User: The target is a universal stress protein from Companilactobacillus.

Target sequence: MYKKILVAIDGSKSAYNALDSAVDLAKQFNSEIYLVSVVNTANLPMNVGVSYAPGLTRDLEDSAEKDLQKASEIVKKAGLSSTVKLLNGEPREQLTRFPEENGIDLIVMGKTGTSAFTRVFVGSVTRYVSEHTSINILIVV

Starting minibinder: DDPVVDPSALLLKGMTEAEAWAAAREIGEALVAAEPKPSHYYHVLERDPDDPSFIIIRIKRYRNQ

Here is the predicted structure of the unmutated complex.
Amino acid sequence: MYKKILVAIDGSKSAYNALDSAVDLAKQFNSEIYLVSVVNTANLPMNVGVSYAPGLTRDLEDSAEKDLQKASEIVKKAGLSSTVKLLNGEPREQLTRFPEENGIDLIVMGKTGTSAFTRVFVGSVTRYVSEHTSINILIVV
Amino acid sequence: DDPVVDPSALLLKGMTEAEAWAAAREIGEALVAAEPKPSHYYHVLERDPDDPSFIIIRIKRYRNQ
Repeated sequence: MYKKILVAIDGSKSAYNALDSAVDLAKQFNSEIYLVSVVNTANLPMNVGVSYAPGLTRDLEDSAEKDLQKASEIVKKAGLSSTVKLLNGEPREQLTRFPEENGIDLIVMGKTGTSAFTRVFVGSVTRYVSEHTSINILIVV
Repeated sequence: DDPVVDPSALLLKGMTEAEAWAAAREIGEALVAAEPKPSHYYHVLERDPDDPSFIIIRIKRYRNQ
């Protein structure tokens, strides 16, 4: 029985498909839902991020906040509550570390890319997390 | 129709083979139960032929209503 389900939100259709499945599971298991988005600040060039594109970080954060708000409304309309977290940093590290630190017992992620489910094209973040976590992971197409 | 989202993959770490299949069955049953008309759906479990560390959970609809 899963008590805490984490859904990784990045604004993609795949992530919202994952959210729909997580909502379905949360209703059946009576689970808490954590909605998590990671703003990737680790890959920005250090000397470029502030000078070259002063609004880029804010745009990324605004976009992630809008994605999380939309996801939260979907959960609310389903009759559930959610915990919303926006994280800054390396997505692979954050989505491995945060679930363990917060007692998550199921991670739900979308499959990225264009391949059919039976082909093993899984986004680099999803693959990394699946290889480095001891927590059950559900990859949704 | 088209809105039915097919398959999910469940990666289980630290579980025995029996525990992995039981967890996949539990998730499959929950996903079917969440459909508006659960009696119209069933789940199928299989190892992913391309990566056997995954169990694929497919939710399918009966073609005859």

Expert: All structures and outcomes here are a model's predictions, plausible but untested by experiment.

User: What does P7E/S8V do? In the binder's first strand, Pro7 grazes the target's C-terminal residues and Ser8 rests on target Leu138.

Expert: This mutant is computed to be favorable and becomes the template. Glu7 makes a backbone hydrogen bond with target Val141, while Val8 contacts target Leu138 and Val140. Longer strand pairing and added nonpolar contact may both help.

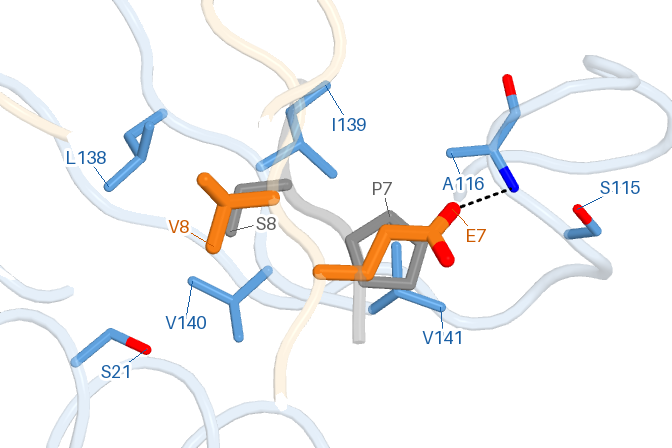
P7E/S8V near target Leu138, Val140 and Val141, with old side chains gray, new ones orange and target residues blue. Dashes in these pictures mark polar contacts in a single prediction; the description keeps to bonds found in a majority of the models.

User: And D51R? Binder Asp51 is a loop residue without a lasting target contact.

Expert: It is computed to be neutral, so the template stays. Arg51 reaches target Phe121, apparently to little benefit.

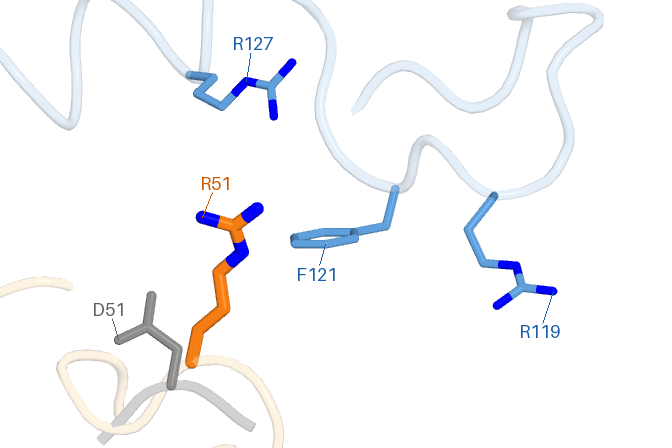
D51R near target Arg119, Phe121 and Arg127.

User: What about L31F/P49I? Leu31 in the binder's helix touches target Leu25, while the binder's loop residue Pro49 has no stable partner.

Expert: The pair is computed to be strongly unfavorable. Phe31 meets target Ser21, Asp24, Leu25 and Leu138, and the binder shifts. The ring may be too bulky, although Ile49, still without a partner, could contribute.

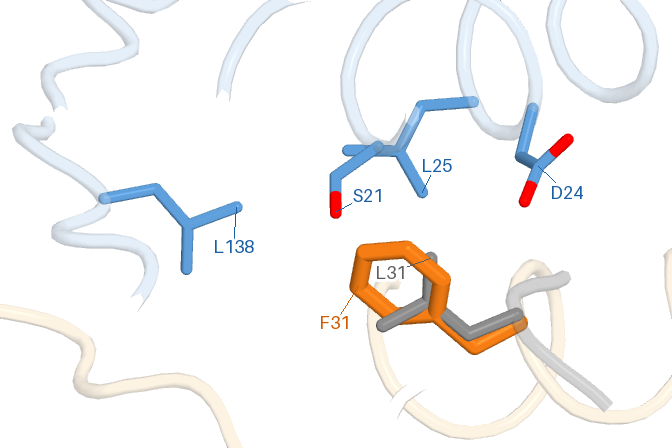
L31F among target Ser21, Asp24, Leu25 and Leu138.

User: And L31M alone, at that same contact with target Leu25?

Expert: This is computed to be strongly unfavorable too. Met31 only grazes Leu25, the binder moves, and its Leu11 loses packing against target Ser130 and Ile137. Leucine's compact, branched shape probably helps seat the helix.

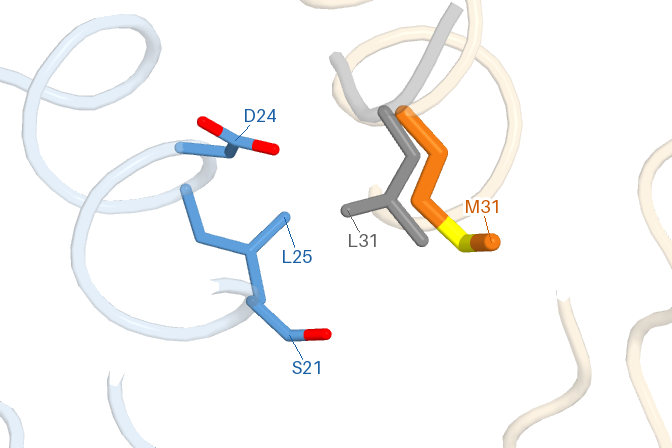
L31M near target Ser21, Asp24 and Leu25.

User: How does L11Y/D50L fare? The binder's strand residue Leu11 touches target Ser130 and Ile137, pairing backbones with the latter. Its loop residue Asp50 has no regular contact.

Expert: The effect is computed to be very unfavorable. Tyr11 keeps the backbone bond but turns to target Val122 and Ile139, and binder Lys13 loses hydrogen bonds to target Ser130 and Thr133. The larger ring may disturb that anchor, though D50L is not ruled out.

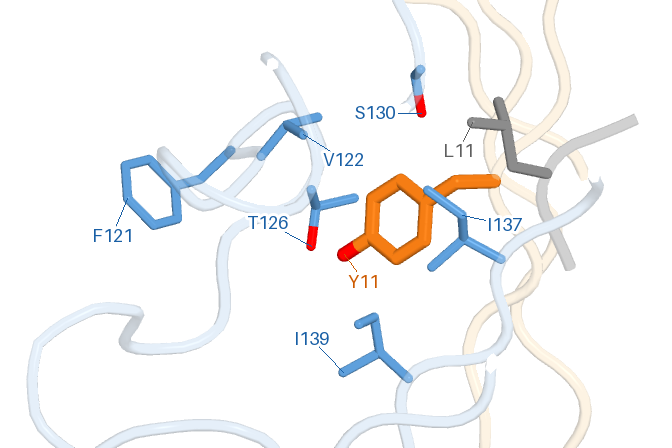
L11Y near target Val122, Ser130, Ile137 and Ile139.

User: What of A30N/L31F? In the binder's helix, Ala30 lies against target Gln28 and Phe29, and Leu31 against target Leu25.

Expert: Together they are computed to be strongly unfavorable. No reliable arrangement of the complex emerges, so new contacts are unknown. Enlarging two adjacent residues may crowd the helix face.

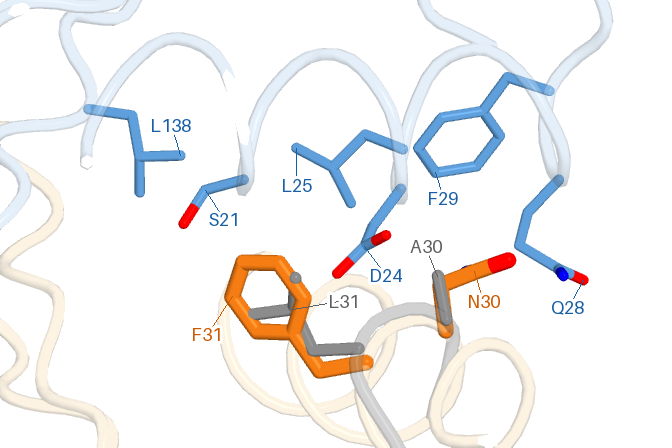
A30N/L31F with target Leu25, Gln28 and Phe29.

User: And A30L/F54Y, changing that alanine along with the binder's loop residue Phe54, which touches target Ile139?

Expert: This mutant is computed to be unfavorable. Leu30 adds contact with target Leu25 and Tyr54 hydrogen-bonds to target Ser130, but binder Ile27 loses target Tyr2 and Leu25. Leu30 may displace its neighbor, though neither substitution is isolated.

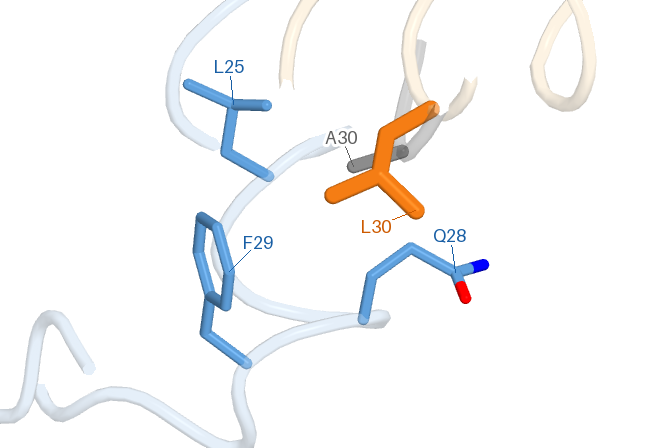
A30L beside target Leu25, Gln28 and Phe29.

User: What does E7Y do? Binder Glu7 pairs its backbone with target Val141.

Expert: Tyrosine here is computed to be unfavorable. It hydrogen-bonds to target Ser21 and contacts target Leu138 and Val140, but gives up the Val141 bond. Strand pairing seems worth more than these side-chain contacts.

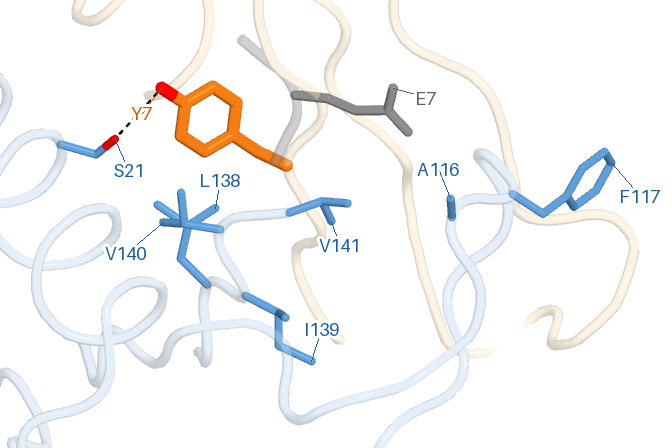
E7Y near target Ser21, Leu138, Val140 and Val141.

User: And E46D? Glu46, in the binder's second strand, has no persistent target contact.

Expert: The substitution is computed to be strongly unfavorable. Asp46 has no such contact either, yet binder Lys13 loses its bonds to target Ser130 and Thr133. The effect seems indirect, and the contacts do not reveal its origin.

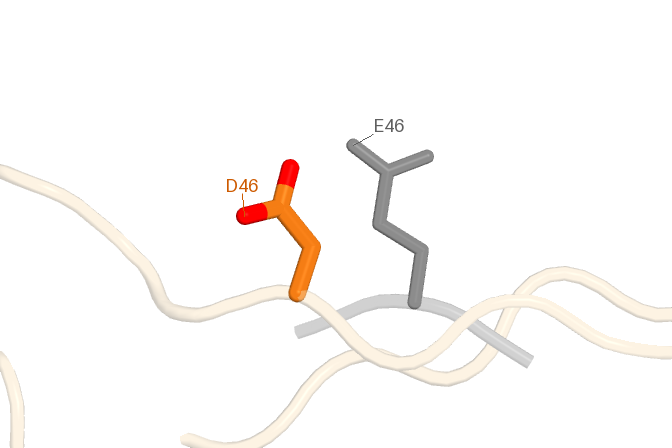
E46D, with the old binder overlaid on the new pose and no target residue close enough to draw.

User: What about S53R? Ser53 sits in a binder loop, also without a steady partner.

Expert: It is computed to be favorable, and Arg53 joins the template. It only brushes target Glu131, while binder Leu11 loses packing against target Ile137. Attraction between opposite charges is a possible reason, but the contact is slight.

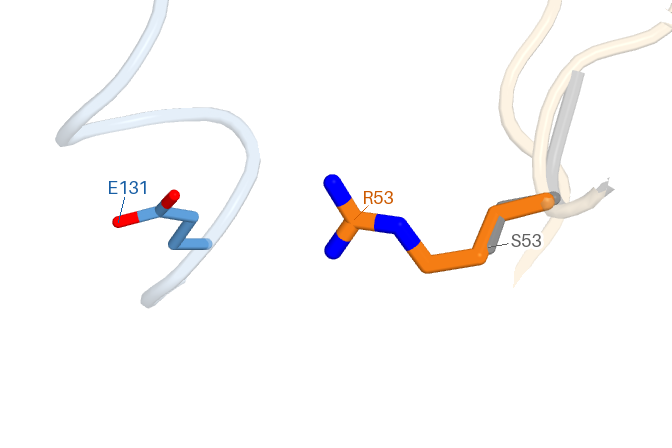
S53R near target Glu131.

User: How about L10K? Leu10, in the binder's first strand, rests on target Leu138.

Expert: Lysine is computed to be highly unfavorable. It merely skims target Ile139, the binder shifts, and its Glu7 and Val8 lose target Val141 and Leu138, respectively. A charge probably suits this nonpolar patch poorly.

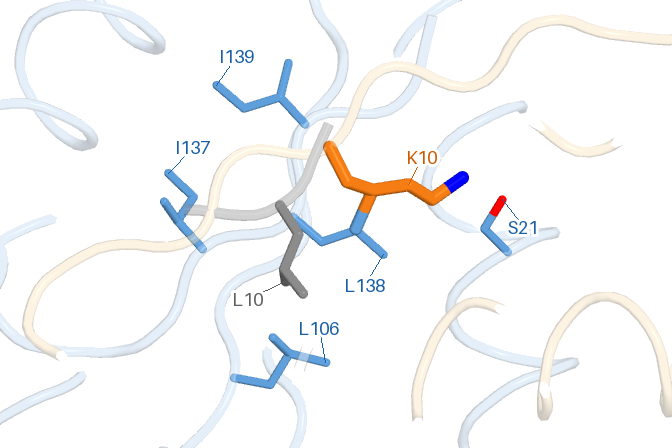
L10K near target Leu106, Leu138 and Ile139.

User: And L10F/K13Q? Besides Leu10, this changes the binder's loop residue Lys13, which hydrogen-bonds to target Ser130, Thr133 and Asn136 and lies along Thr133 to Ile135.

Expert: The combination is computed to be strongly unfavorable. Phe10 touches target Asn136 and Leu138, but of those three bonds Gln13 keeps only the one to Thr133. Losing lysine's charged tip near backbone carbonyls may matter, as may the ring's bulk.

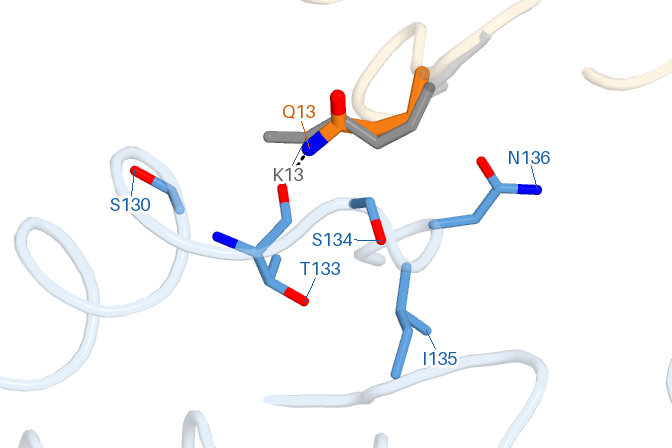
K13Q near target Ser130, Thr133 and Ser134.

User: What of K13T/A33H, changing that lysine and the binder's helix residue Ala33, which grazes target Gln28?

Expert: This pair is computed to be unfavorable. Thr13 bonds to the backbone of target Ser134 and Ile135 instead, and His33 still hardly meets Gln28. Threonine is probably too short to reach target Ser130, though His33 may share responsibility.

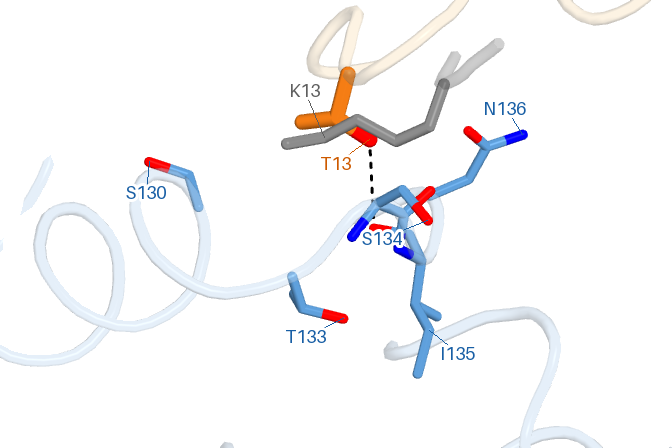
K13T near target Ser130, Ser134 and Ile135.

User: And L10Y alone, replacing the binder leucine on target Leu138?

Expert: That is computed to be unfavorable. Tyr10 retains Leu138 and hydrogen-bonds to target Tyr2 and Asn136, but binder Leu12 loses Asn136. An aromatic ring may fit here less well than leucine.

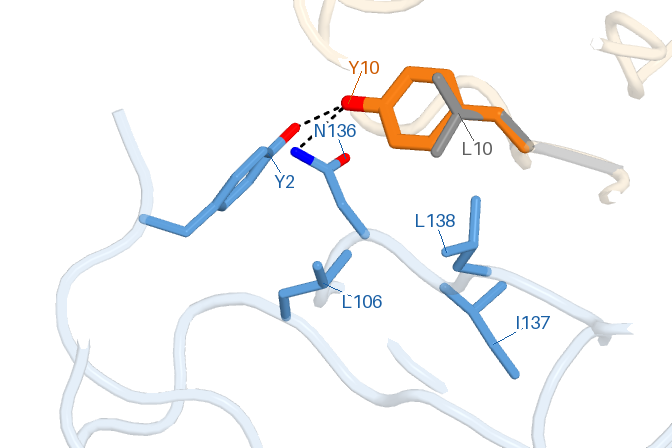
L10Y near target Tyr2, Asn136 and Leu138.

User: What does A23E do? Ala23, in the binder's helix, just reaches target Tyr2.

Expert: The result is computed to be neutral, leaving the template unchanged. Glu23 contacts target Met1 and hydrogen-bonds to Tyr2. The cost of stripping water from the carboxylate may cancel that gain.

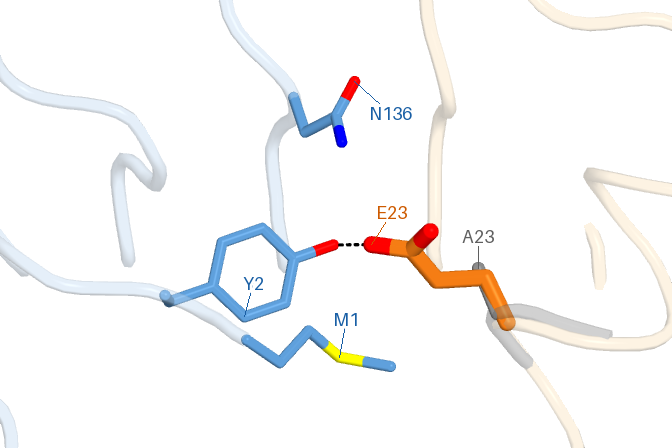
A23E beside target Met1 and Tyr2.

User: And L11K/K37G? Binder Leu11 now touches target Ser130 and pairs with target Ile137. The binder's loop residue Lys37 has no lasting contact.

Expert: These substitutions are computed to be unfavorable. Lys11 keeps the pairing and bonds to the Ser130 backbone, while binder Lys13 loses its own bond there. The lysines may compete, and glycine could loosen the loop.

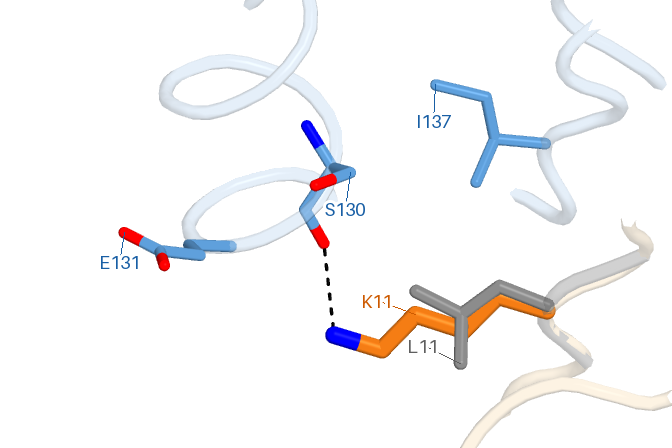
L11K near target Ser130, Glu131 and Ile137.

User: How does K13R/A34T fare? Binder Lys13 holds the target's Ser130 to Asn136 stretch, and Ala34 in the binder's helix touches target Asp24.

Expert: The mutant is computed to be unfavorable. Arg13 keeps the hydrogen bonds but loses packing against target Thr133 and Ile135. Thr34 bonds to Asp24 and touches target Gln28. Either larger side chain might fit less snugly.

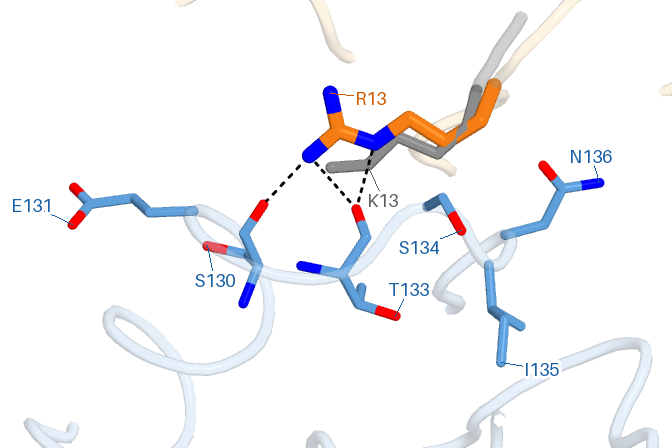
K13R near target Ser130, Thr133 and Ile135.

User: What about D6L/A9K? In the binder's first strand, Asp6 grazes target Ser21 and Ala9 pairs backbones with target Ile139.

Expert: This is computed to be favorable, and both enter the template. Leu6 lightly touches target Ser21 and Val140. Lys9 keeps the pairing and adds contact with target Val141, despite the like charge of target Lys111 nearby. The extra packing or removal of aspartate's charge could explain the gain.

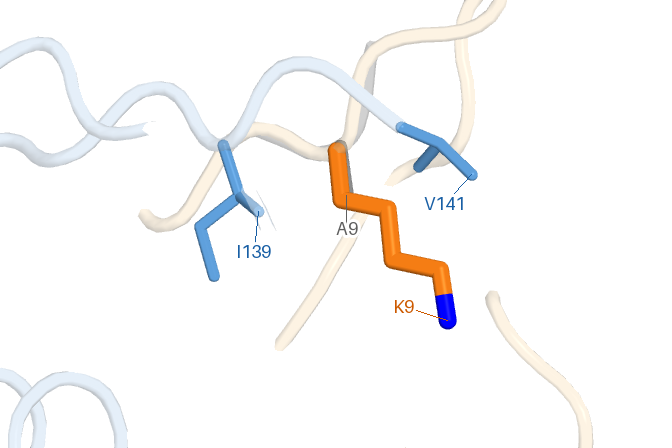
A9K beside target Ile139 and Val141.

User: And L10F/K13A? Binder Leu10 still rests on target Leu138, and Lys13 bonds to target Ser130, Thr133 and Asn136.

Expert: The pair is computed to be unfavorable. Phe10 adds contact with Asn136, and Ala13 keeps its backbone bond to that residue but loses the other two. Binder Arg53 gains a bond to Ser130. Losing the lysine tip probably costs something, though Phe10 may too.

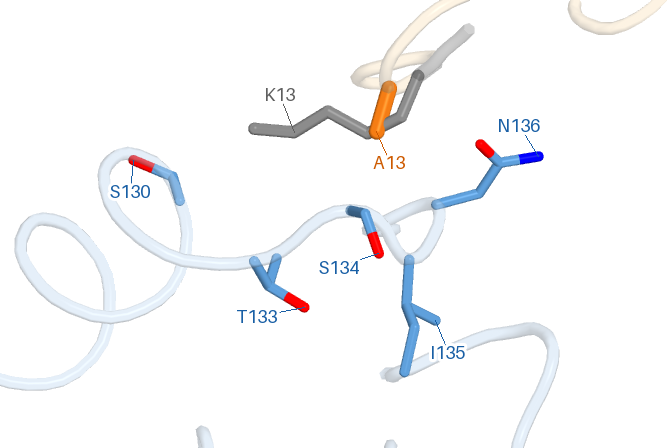
K13A near target Ser130, Thr133 and Asn136.

User: Which design is best overall?

Expert: The template carrying D6L/P7E/S8V/A9K/S53R is computed to be far more favorable than the start, with a confidently predicted interface.

Final sequence: DDPVVLEVKLLLKGMTEAEAWAAAREIGEALVAAEPKPSHYYHVLERDPDDPRFIIIRIKRYRNQ

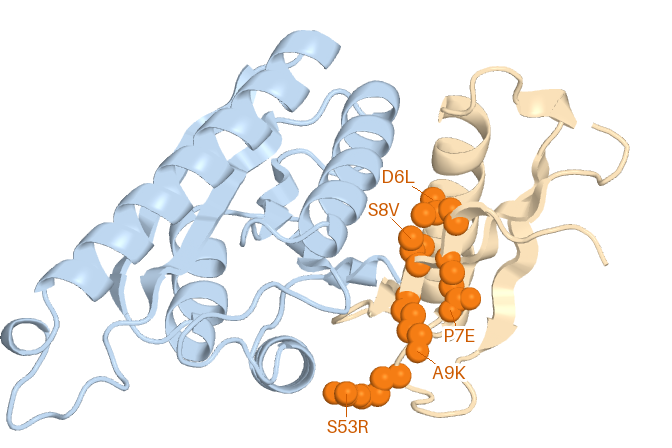
The final complex, with the target pale blue, the binder pale orange and side chains that differ from the start as orange spheres.

User: What does this target want from a binder?

Expert: The predictions favor a strand whose positions 7, 9 and 11 pair backbones with target Val141, Ile139 and Ile137. Glutamate, lysine and leucine fill these positions, while aliphatic Val8 and Leu10 cover target Leu138. Just beyond, binder Leu12 meets target Asn136, and a long, positively charged Lys13 reaches the backbone of target Ser130 and Thr133.

On the binder's helix, they favor branched, nonpolar Ile27 and Leu31 against target Leu25, with small alanines at 30 and 34. In its loop, they favor Arg53 near target Glu131 and retain Phe54 on target Ile139.

They disfavor lysine or aromatic rings at binder positions 10 and 11, tyrosine at 7, aspartate at 46, and replacing Lys13 or Leu31, although several of these lessons rest on paired substitutions. New side-chain hydrogen bonds are not expected to pay when they displace existing pairing or packing.